# Questions at a Bacterial Enzyme-Like Surface: What an Antibody Needs There

Target, a ketosteroid isomerase-like protein from bacteria: MTASTVTPPSEMSDEDKLALAREMFHAWDTKDWEGVIDLFADDGVLHSVMQEPLVGRDVVGERIRALGAITERITLRILAIGIIDGKVFVQRVDDFDTVTGSHGEVPVVGILSIAGGRVTEWLEYYDRPSLLVGMGVDAPAH

Starting antibody, heavy-chain and light-chain variable domains: VH: QVQLVQSGAEVKKPGASVKVSCKASGYTFIFYYIVWVRQAPGQGLEWMGDLRAFDGDTFYSENFKGRVTMTRDTSTSTVYMELSSLRSEDTAVYYCARARTRKSRYTHWGQGTLVTVSS VL: DIQMTQSPSSLSASVGDRVTITCQASQDINKYLSWYQQKPGKAPKLLIYYASNLKDGVPSRFSGSGSGQDYTLTISSLQPEDFATYYCLQTYKSPATFGQGTKLEIK

Predicted complex (target, then binder):
């Protein structure tokens, strides 16, 4: 029996991690770009796995603001979500329109590591040529 | 609906302490910061400090360091601000506000708590 | 600590006027600046965040601009309900700091 008035902070429950992930997807769906950025830890990582990782909330923020500037509408349609090995796994389709009139529907698997009420790492698995086509960017030869 | 509801007005004598509460509802309390800001009669807004609800980590303005203590109770979603060694200059309306990070804007505010320190 | 110098301290204007209020930070704050409106006896109300983003529900006559150390709030056509005190706030570094405020009065 301890008499301490201070206990170590608890780890986040799976329910808390899922709640934060849903807050993240809601922020995207409502184009709340500063809200998206706020959900990353200071040293948080956003990593489209075929590209270099974006390290730190400020660097992630630059990318999110740039994406937001070209986005007319976006819906992250969640097909399945759950906890595997303490991380949030989400199967979704990103359904979007750009301000220039392009349209895309890109299947994505995301894996979110969450600690302290913040996203510490977000891995994104998707076909990048499909994303570029949806954004109205010319596909690379081949 | 996000709400921050503060405790009622207080009248204190110099040298006493006051503890103001800020009860949060309508959101996941531990994901946010609560910020304390005060305003003396006829004066501007003065930032006092903040508390990270997840673990209770705090940052205090140097003007209040040594006299201010901020705590929270996650079971009641409530933050407390205690100011000790009160002076007449501490007469003010004390506000709590919610922020997602230390760098983010204050989207929701409590109604304010008048603390009067009578000489 | 980052000091925020807000000007003017007070301003008299008529309905329909264009009003400009400025804040200068003592160092670069990387657009982590927000603007608040406060009416007597009320809590402050967020208008603008990240220098230029209009909060939902705030009338479009309010706009914000700036970068680095220099930031501006503009009201393009002043309405009777806009007579209030306005504050800027930097949140780039702790401690966060408010400007001194600008009291906007009807002339």
């Amino acid at each position: 029996m301890t008499a301490s008035t201070v206990t170590p902070p608890s780890e986040m429950s799976d329910e808390d991690k899922l709640a934060l992930a849903r807050e993240m997807f809601h922020a995207w769906d409502t184009k709340d770009w500063e809200g998206v950025i706020d959900l990353f830890a200071d040293d948080g990582v956003l990593h489209s796995v075929m590209q270099e990782p974006l390290v730190g909330r400020d660097v992630v923020g630059e990318r999110i603001r740039a994406l937001g500037a070209i986005t007319e509408r976006i819906t992250l349609r969640i097909l399945a979500i759950g906890i595997i090995d303490g991380k949030v796994f989400v199967q979704r389709v990103d359904d979007f329109d750009t301000v220039t009139g392009s349209h895309g529907e890109v299947p994505v698997v995301g894996i979110l590591s969450i600690a302290g009420g913040r996203v510490t790492e977000w891995l994104e698995y998707y076909d990048r040529p499909s994303l570029l086509v949806g954004m109205g960017v010319d596909a690379p030869a081949h | 609906q996000v709400q921050l509801v503060q405790s009622g007005a207080e009248v204190k004598k110099p040298g006493a302490s006051v503890k103001v509460s800020c009860k949060a509802s309508g959101y996941t309390f531990i994901f946010y910061y609560i910020v304390w800001v005060r305003q003396a009669p006829g004066q501007g807004l003065e930032w006092m400090g903040d508390l990270r609800a997840f673990d209770g980590d705090t940052f205090y303005s140097e003007n209040f360091k040594g006299r201010v203590t901020m705590t929270r109770d996650t079971s009641t979603s409530t933050v407390y601000m205690e100011l000790s060694s009160l002076r007449s200059e501490d007469t003010a309306v004390y506000y709590c506000a919610r922020a997602r990070t230390r760098k983010s804007r204050y989207t929701h505010w409590g109604q304010g708590t008048l603390v009067t320190v009578s000489s | 600590d980052i000091q925020m110098t807000q000007s003017p301290s007070s301003l008299s204007a008529s309905v329909g006027d264009r009003v400009t209020i400025t804040c200068q930070a003592s160092q670069d704050i990387n657009k982590y600046l927000s603007w608040y409106q406060q009416k007597p006896g009320k809590a402050p109300k967020l208008l603008i965040y990240y220098a230029s983003n209009l909060k939902d529900g705030v009338p479009s006559r309010f706009s914000g601009s700036g970068s680095g150390q220099d930031y501006t709030l503009t009201i393009s056509s002043l309405q009777p309900e806009d007579f209030a005190t306005y504050y800027c706030l930097q949140t780039y570094k702790s401690p966060a700091t408010f400007g001194q405020g600008t009291k906007l009065e009807i002339k």

Residues are numbered sequentially along each chain. The target site is mostly helical and rich in acid: Asp16, Glu23, Glu34, Asp38 and Asp58, with Leu20, Leu39, Arg57 and Arg65 among them. Loops add Ser10, Met12, Asp32, Gly116 and Gly117, and a strand adds Arg118. The heavy chain covers most of this, while light-chain tyrosines reach Glu34, Asp58 and Arg65.

Both the structures and the binding outcomes here are computed from models of the complex, not measured. Each mutant is compared with the parent, the best design so far.

## Heavy-chain Ile30Thr

Heavy-chain Ile30, in the first CDR loop, only grazes the target's Asp16. Does Ile30Thr make the binder–target association less stable?

Prediction: No, association becomes much more stable, and Thr30 joins the parent. Thr30 makes no steady contact, so the contacts don't explain the gain. Perhaps a polar side chain simply suits this acidic edge better than a greasy one.

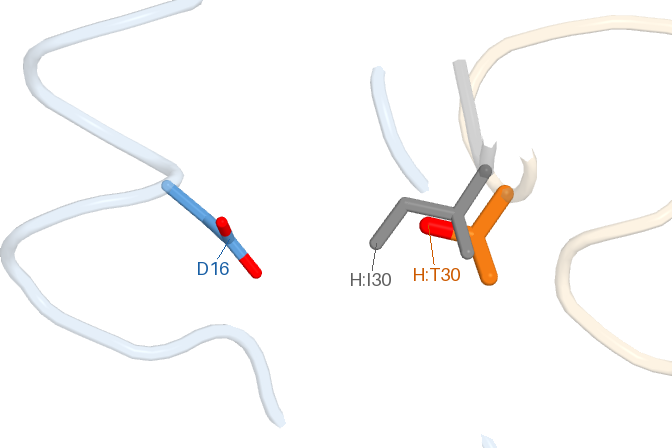
Heavy-chain Ile30Thr near target Asp16, with the old side chain gray, the new one orange and the target blue. The close-ups each come from a single predicted structure, whose polar contacts are dashed; the text goes by what most predictions agree on, which may be fewer bonds.

## Heavy-chain Lys103Glu

Heavy-chain Lys103, in the third CDR loop, lies lightly against the target's Arg57 and Asp58. How does Lys103Glu affect how well the binder recognises the target?

Prediction: Recognition suffers badly, so the parent stays. The mutant has no reliably modelled placement, and new contacts can't be read. Glutamate may be repelled by Asp58, though nearby Arg57 makes that inference tentative.

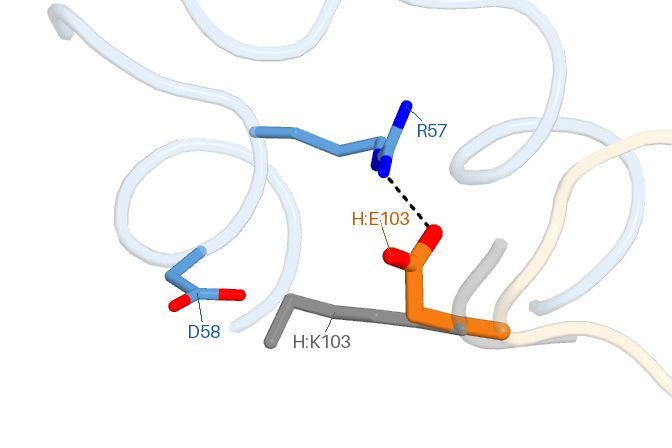
Heavy-chain Lys103Glu beside target Arg57 and Asp58.

## Heavy-chain Tyr33Phe + Phe54Val + Arg105Trp

In the parent, heavy-chain Tyr33 brushes the target's Arg118, Phe54 rests on Pro9, Met12 and Gly116, and Arg105 forms a salt bridge with Asp38. Does binding rise after all three edits?

Prediction: No, it falls a long way, and the parent is kept. The modelled pose is too uncertain to show what replaces those contacts. Losing the Arg105 charge is a plausible cause, but the three edits can't be separated.

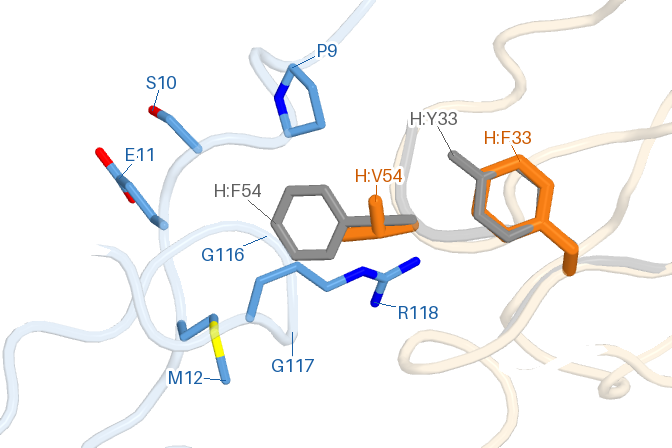
Heavy-chain Phe54Val and Tyr33Phe, laid onto the parent's pose, near target Met12, Gly116 and Arg118.

## Heavy-chain Phe31Leu + Asp55Glu + Thr101Ile

Heavy-chain Phe31 packs against the target's Met12, Asp16, Leu20 and Gly117, and its backbone hydrogen-bonds to Arg118. Asp55 sits against Pro9, and Thr101 against Asp38 and Arg57. Should we expect this triple mutant to boost binding?

Prediction: No, expect a steep decline; the parent is unchanged. No trustworthy new contacts emerge. Leucine lacks phenylalanine's flat ring, which may matter, but blame can't be assigned to one edit.

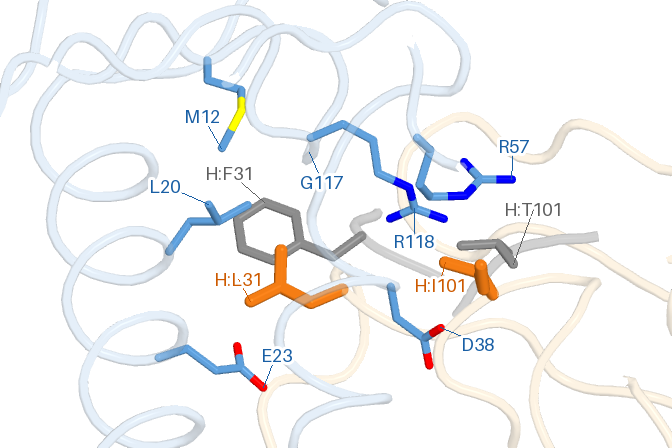
Heavy-chain Phe31Leu and Thr101Ile near target Met12, Leu20, Asp38 and Arg57.

## Heavy-chain Asp55Ser + Arg100Asp + Ser104Gln

Heavy-chain Arg100 is busy: a salt bridge with the target's Glu23, packing on Asp38, a side-chain hydrogen bond to the backbone of Gly117, and a backbone hydrogen bond to Arg118, whose like charge is close. Asp55 leans on Pro9, and Ser104 is just within reach of Asp38. Do these edits make the association less stable?

Prediction: Yes, far less stable, and the parent holds. The mutant's contacts are unresolved. Aspartate at 100 would put negative charge near Glu23 and Asp38, a likely but unisolated problem.

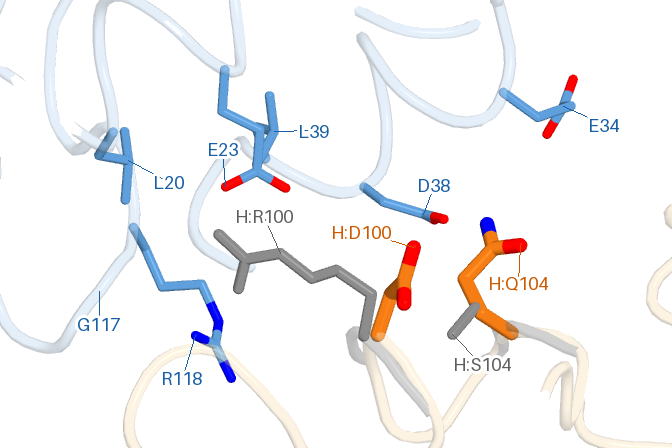
Heavy-chain Arg100Asp and Ser104Gln, laid onto the parent's pose, near target Glu23, Asp38 and Arg118.

## Heavy-chain Arg105Thr

Now a single edit. Heavy-chain Arg105 holds the target's Asp38 through a salt bridge. What does Arg105Thr do to recognition?

Prediction: Recognition suffers severely, and Arg105 remains in the parent. The model gives no dependable view of Thr105. The likely reason is charge: threonine has none to pair with Asp38.

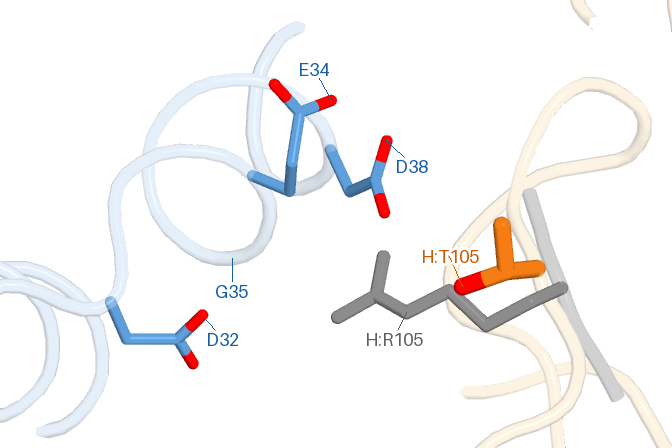
Heavy-chain Arg105Thr near target Asp32, Glu34, Gly35 and Asp38.

## Heavy-chain Thr101Ser

Heavy-chain Thr101 packs on the target's Asp38 and Arg57. Serine keeps the hydroxyl and drops a methyl group. Does binding rise?

Prediction: No, it falls sharply, so Thr101 stays. Ser101 hydrogen-bonds to Asp38 but no longer packs on Arg57. Elsewhere Arg100 gains packing on Leu39, and Arg105 gains a salt bridge with Asp32. Those gains make the drop surprising; the missing methyl may cost useful packing, but the contacts don't account for its size.

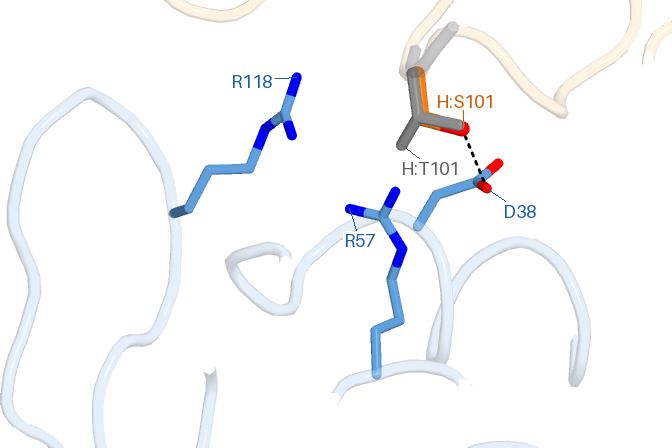
Heavy-chain Thr101Ser near target Asp38, Arg57 and Arg118.

## Heavy-chain Arg100Pro + Arg105Glu + light-chain Tyr50Ser

Heavy-chain Arg100 and Arg105 pair with the target's Glu23 and Asp38 respectively. Light-chain Tyr50, in the second CDR loop, packs on Glu34 and Arg65 and hydrogen-bonds to Arg65. Should we expect a boost from changing all three?

Prediction: No, expect a large decline, with the parent retained. No clear replacement contacts can be read. The edits remove two positive charges facing an acidic surface, a probable though shared cause.

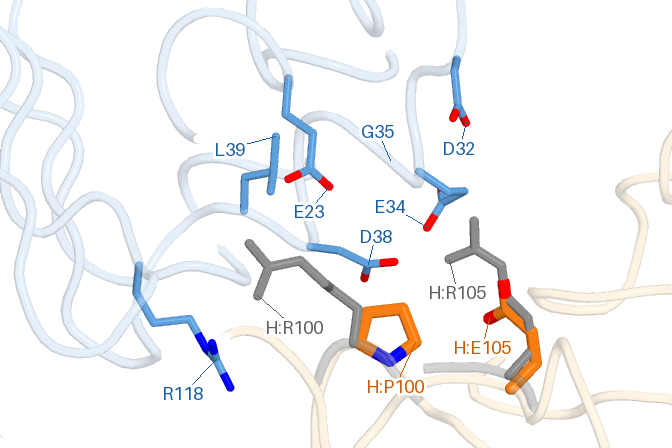
Heavy-chain Arg100Pro and Arg105Glu, laid onto the parent's pose, near target Glu23, Asp32 and Asp38.

## Heavy-chain Tyr32Leu

Heavy-chain Tyr32 hydrogen-bonds to the target's Glu23. Does Tyr32Leu make the association less stable?

Prediction: Yes, much less stable, and the parent keeps Tyr32. Leu32 has no well-defined modelled contacts. Leucine's side chain can't hydrogen-bond, so an unanswered Glu23 is one possible reason.

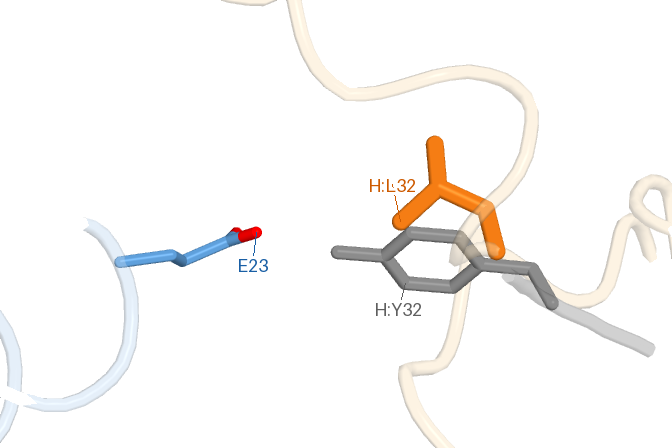
Heavy-chain Tyr32Leu near target Glu23.

## Heavy-chain Phe31Asn + Tyr33Trp + light-chain Tyr50Ser

Heavy-chain Phe31 still packs around the target's Met12 and Leu20, Tyr33 still skims Arg118, and light-chain Tyr50 still holds Glu34 and Arg65. How does this combination affect recognition?

Prediction: Recognition suffers heavily; the parent continues. The new arrangement can't be read with assurance. Two aromatic side chains give way to small polar ones, which may cost packing, but no edit can be singled out.

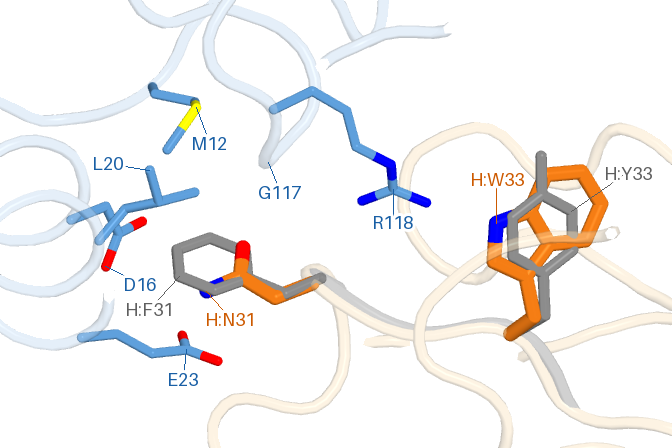
Heavy-chain Phe31Asn and Tyr33Trp, laid onto the parent's pose, near target Met12, Leu20, Glu23 and Arg118.

## Light-chain Tyr50Gln

Here light-chain Tyr50, with its packing on the target's Glu34 and Arg65 and its hydrogen bond to Arg65, changes alone. Does binding rise?

Prediction: No, it falls clearly, and Tyr50 is kept. Gln50 still packs on Glu34 but loses both contacts with Arg65. Glutamine is polar too, so the missing aromatic ring is the likelier cause.

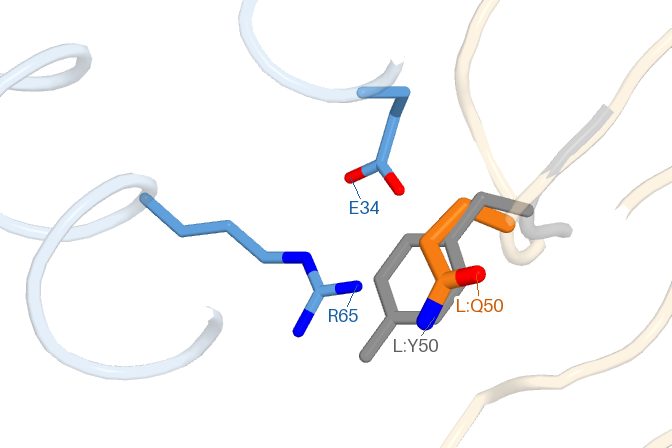
Light-chain Tyr50Gln near target Glu34 and Arg65.

## Heavy-chain Phe54Thr + Asp55Glu + light-chain Tyr50Phe

Heavy-chain Phe54 packs on the target's Pro9, Met12 and Gly116, and Asp55 on Pro9. Light-chain Tyr50 is as before. Should we expect a boost?

Prediction: No, expect a large decline; the parent stands. Phe50 keeps its packing on Glu34 and Arg65 without the hydrogen bond, while Thr54 and Glu55 hold nothing steadily. Heavy-chain Phe31 loses Asp16, and light-chain Tyr32 loses its hydrogen bond to Asp58. New polar contacts to Asp32 and Asp38, from heavy-chain Ser104 and Arg105 and light-chain Tyr49, don't compensate. Lost greasy packing at 54 may contribute.

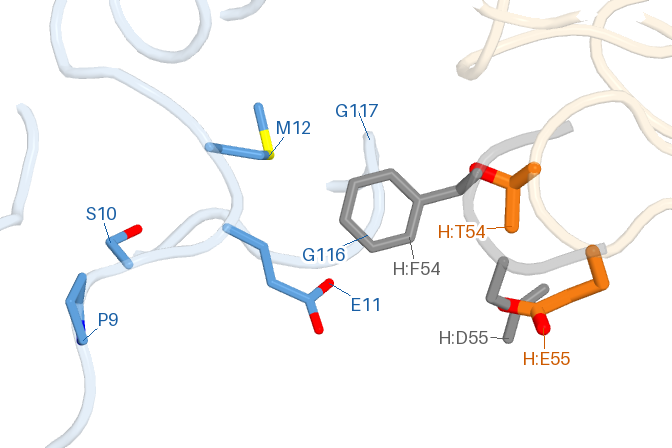
Heavy-chain Phe54Thr and Asp55Glu near target Pro9, Met12 and Gly116.

## Heavy-chain Thr30Lys + Phe31Tyr + Arg52Tyr

Heavy-chain Thr30 touches nothing steadily. Phe31 packs on the target's Met12, Asp16, Leu20 and Gly117, and Arg52, in the second CDR loop, barely meets Arg118. Do these edits make the association less stable?

Prediction: No, it becomes more stable, and all three edits enter the parent. Lys30 forms a salt bridge with Asp16. Tyr31 hydrogen-bonds to Asp16, packs on Met12 and Gly117, and keeps the backbone bond to Arg118. Tyr52 packs on and hydrogen-bonds to Arg118, and its side chain also bonds to the backbone of Gly116. Lys103 gains a salt bridge with Asp58, while Tyr32 loses Glu23 and Arg100 loses its bond to Gly117. Better charge matching probably helps, but the credit is shared.

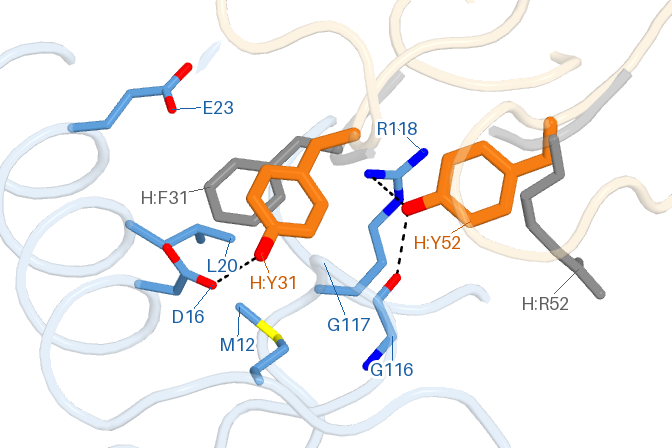
Heavy-chain Phe31Tyr and Arg52Tyr near target Met12, Asp16, Gly116 and Arg118.

## Heavy-chain Thr101Ser + Ser104Ala + Arg105Thr

In the new parent, heavy-chain Thr101 packs on the target's Asp38 and Arg57, Ser104 comes just close enough to Asp38 to touch, and Arg105 salt-bridges Asp38. What happens to recognition?

Prediction: Recognition suffers greatly, and the parent is untouched. Ser101 packs on and hydrogen-bonds to Asp38 but loses Arg57, Ala104 changes little, and Thr105 has no steady contact. Tyr32 regains Glu23, yet Tyr52 loses its hydrogen bond to Arg118 and Lys103 its salt bridge with Asp58. The missing Arg105 charge is a likely contributor.

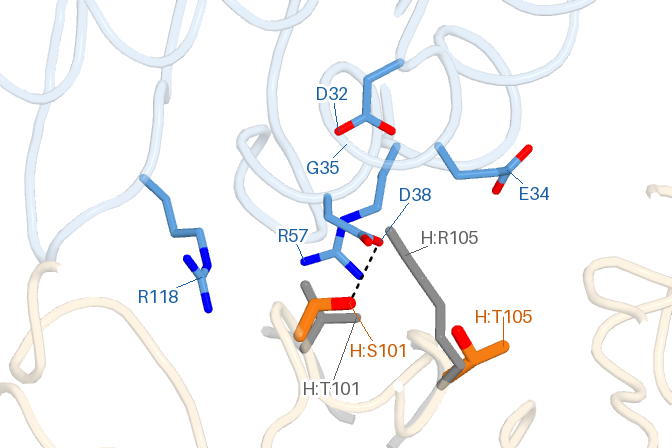
Heavy-chain Thr101Ser and Arg105Thr near target Asp32, Asp38 and Arg57.

## Heavy-chain Phe54Thr + Thr101His + light-chain Tyr50His

Heavy-chain Phe54 now packs on the target's Ser10, Met12 and Gly116. Thr101 meets Asp38 and Arg57, and light-chain Tyr50 meets Glu34 and Arg65. Does binding rise?

Prediction: No, it falls far, and the parent persists. The mutant's contacts stay unclear. Threonine offers less greasy surface than phenylalanine, a possible factor among three.

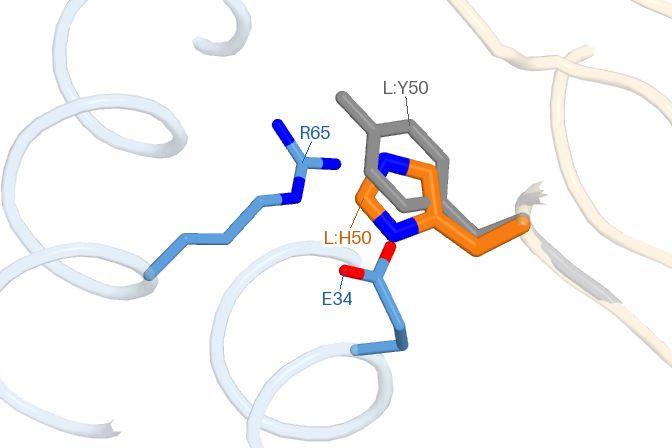
Light-chain Tyr50His, laid onto the parent's pose, near target Glu34 and Arg65.

## Heavy-chain Tyr31Arg

Heavy-chain Tyr31 packs on the target's Met12 and Gly117 and hydrogen-bonds to Asp16, while its backbone bonds to Arg118. Should we expect arginine to boost binding?

Prediction: No, expect a clear decline, so Tyr31 stays. Arg31 gains a salt bridge with Glu23, packing on Leu20 and a side-chain bond to the backbone of Asp16, and keeps the backbone bond to Arg118. Phe54 and Arg100 also pick up packing, on Gly117 and Leu39. But Lys30 loses its salt bridge with Asp16, and the ring's packing on Met12 and Gly117 is gone, which probably matters.

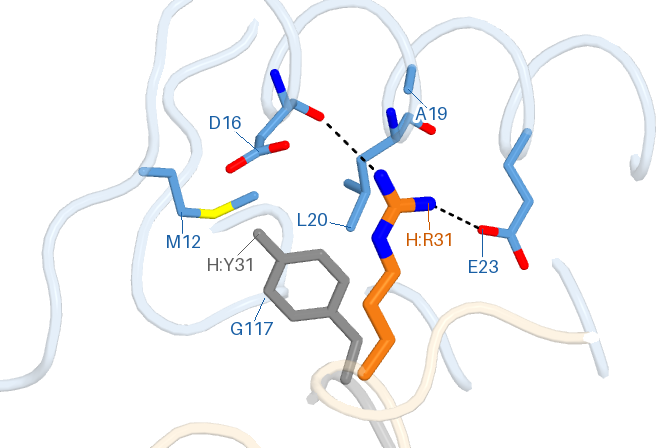
Heavy-chain Tyr31Arg near target Met12, Asp16, Leu20, Glu23 and Gly117.

## The best design

The overall best carries heavy-chain Ile30Lys + Phe31Tyr + Arg52Tyr relative to the start, and is predicted to bind far better.

Best antibody, heavy-chain and light-chain variable domains: VH: QVQLVQSGAEVKKPGASVKVSCKASGYTFKYYYIVWVRQAPGQGLEWMGDLYAFDGDTFYSENFKGRVTMTRDTSTSTVYMELSSLRSEDTAVYYCARARTRKSRYTHWGQGTLVTVSS VL: DIQMTQSPSSLSASVGDRVTITCQASQDINKYLSWYQQKPGKAPKLLIYYASNLKDGVPSRFSGSGSGQDYTLTISSLQPEDFATYYCLQTYKSPATFGQGTKLEIK

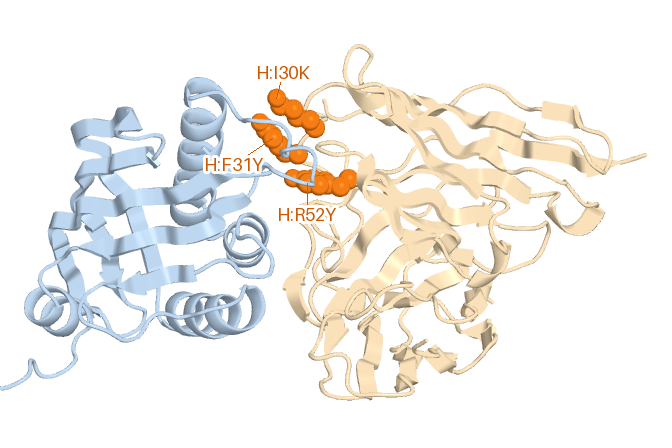
The whole final complex, target pale blue and binder pale orange, with side chains that differ from the start as orange spheres.

## What does this target want from a binder?

The predictions favor positive charge facing the acidic helices. Heavy-chain Arg105 has the firmest support, since its loss alone is costly. Arg100 and Lys103 fit the same picture, though Arg100 was changed only in company. At heavy-chain 30, polar threonine beats isoleucine, and lysine works as part of a winning trio.

They also favor aromatic side chains in particular places. Heavy-chain 31 suits phenylalanine or tyrosine better than the alternatives tried, with arginine the only one tested alone. Light-chain Tyr50 should stay: glutamine alone does worse. Phe54 appears useful against Met12 and Gly116, and Tyr52 promising beside Arg118, but neither was isolated.

Heavy-chain Thr101 tolerates not even serine, for reasons the contacts leave open. Tyr32 also resists change to leucine, yet its bond to Glu23 can't be essential, because the best design lacks it.

What to avoid? Negative charge at heavy-chain 103, an uncharged residue at 105, and trading a well-packed ring for a new salt bridge at 31.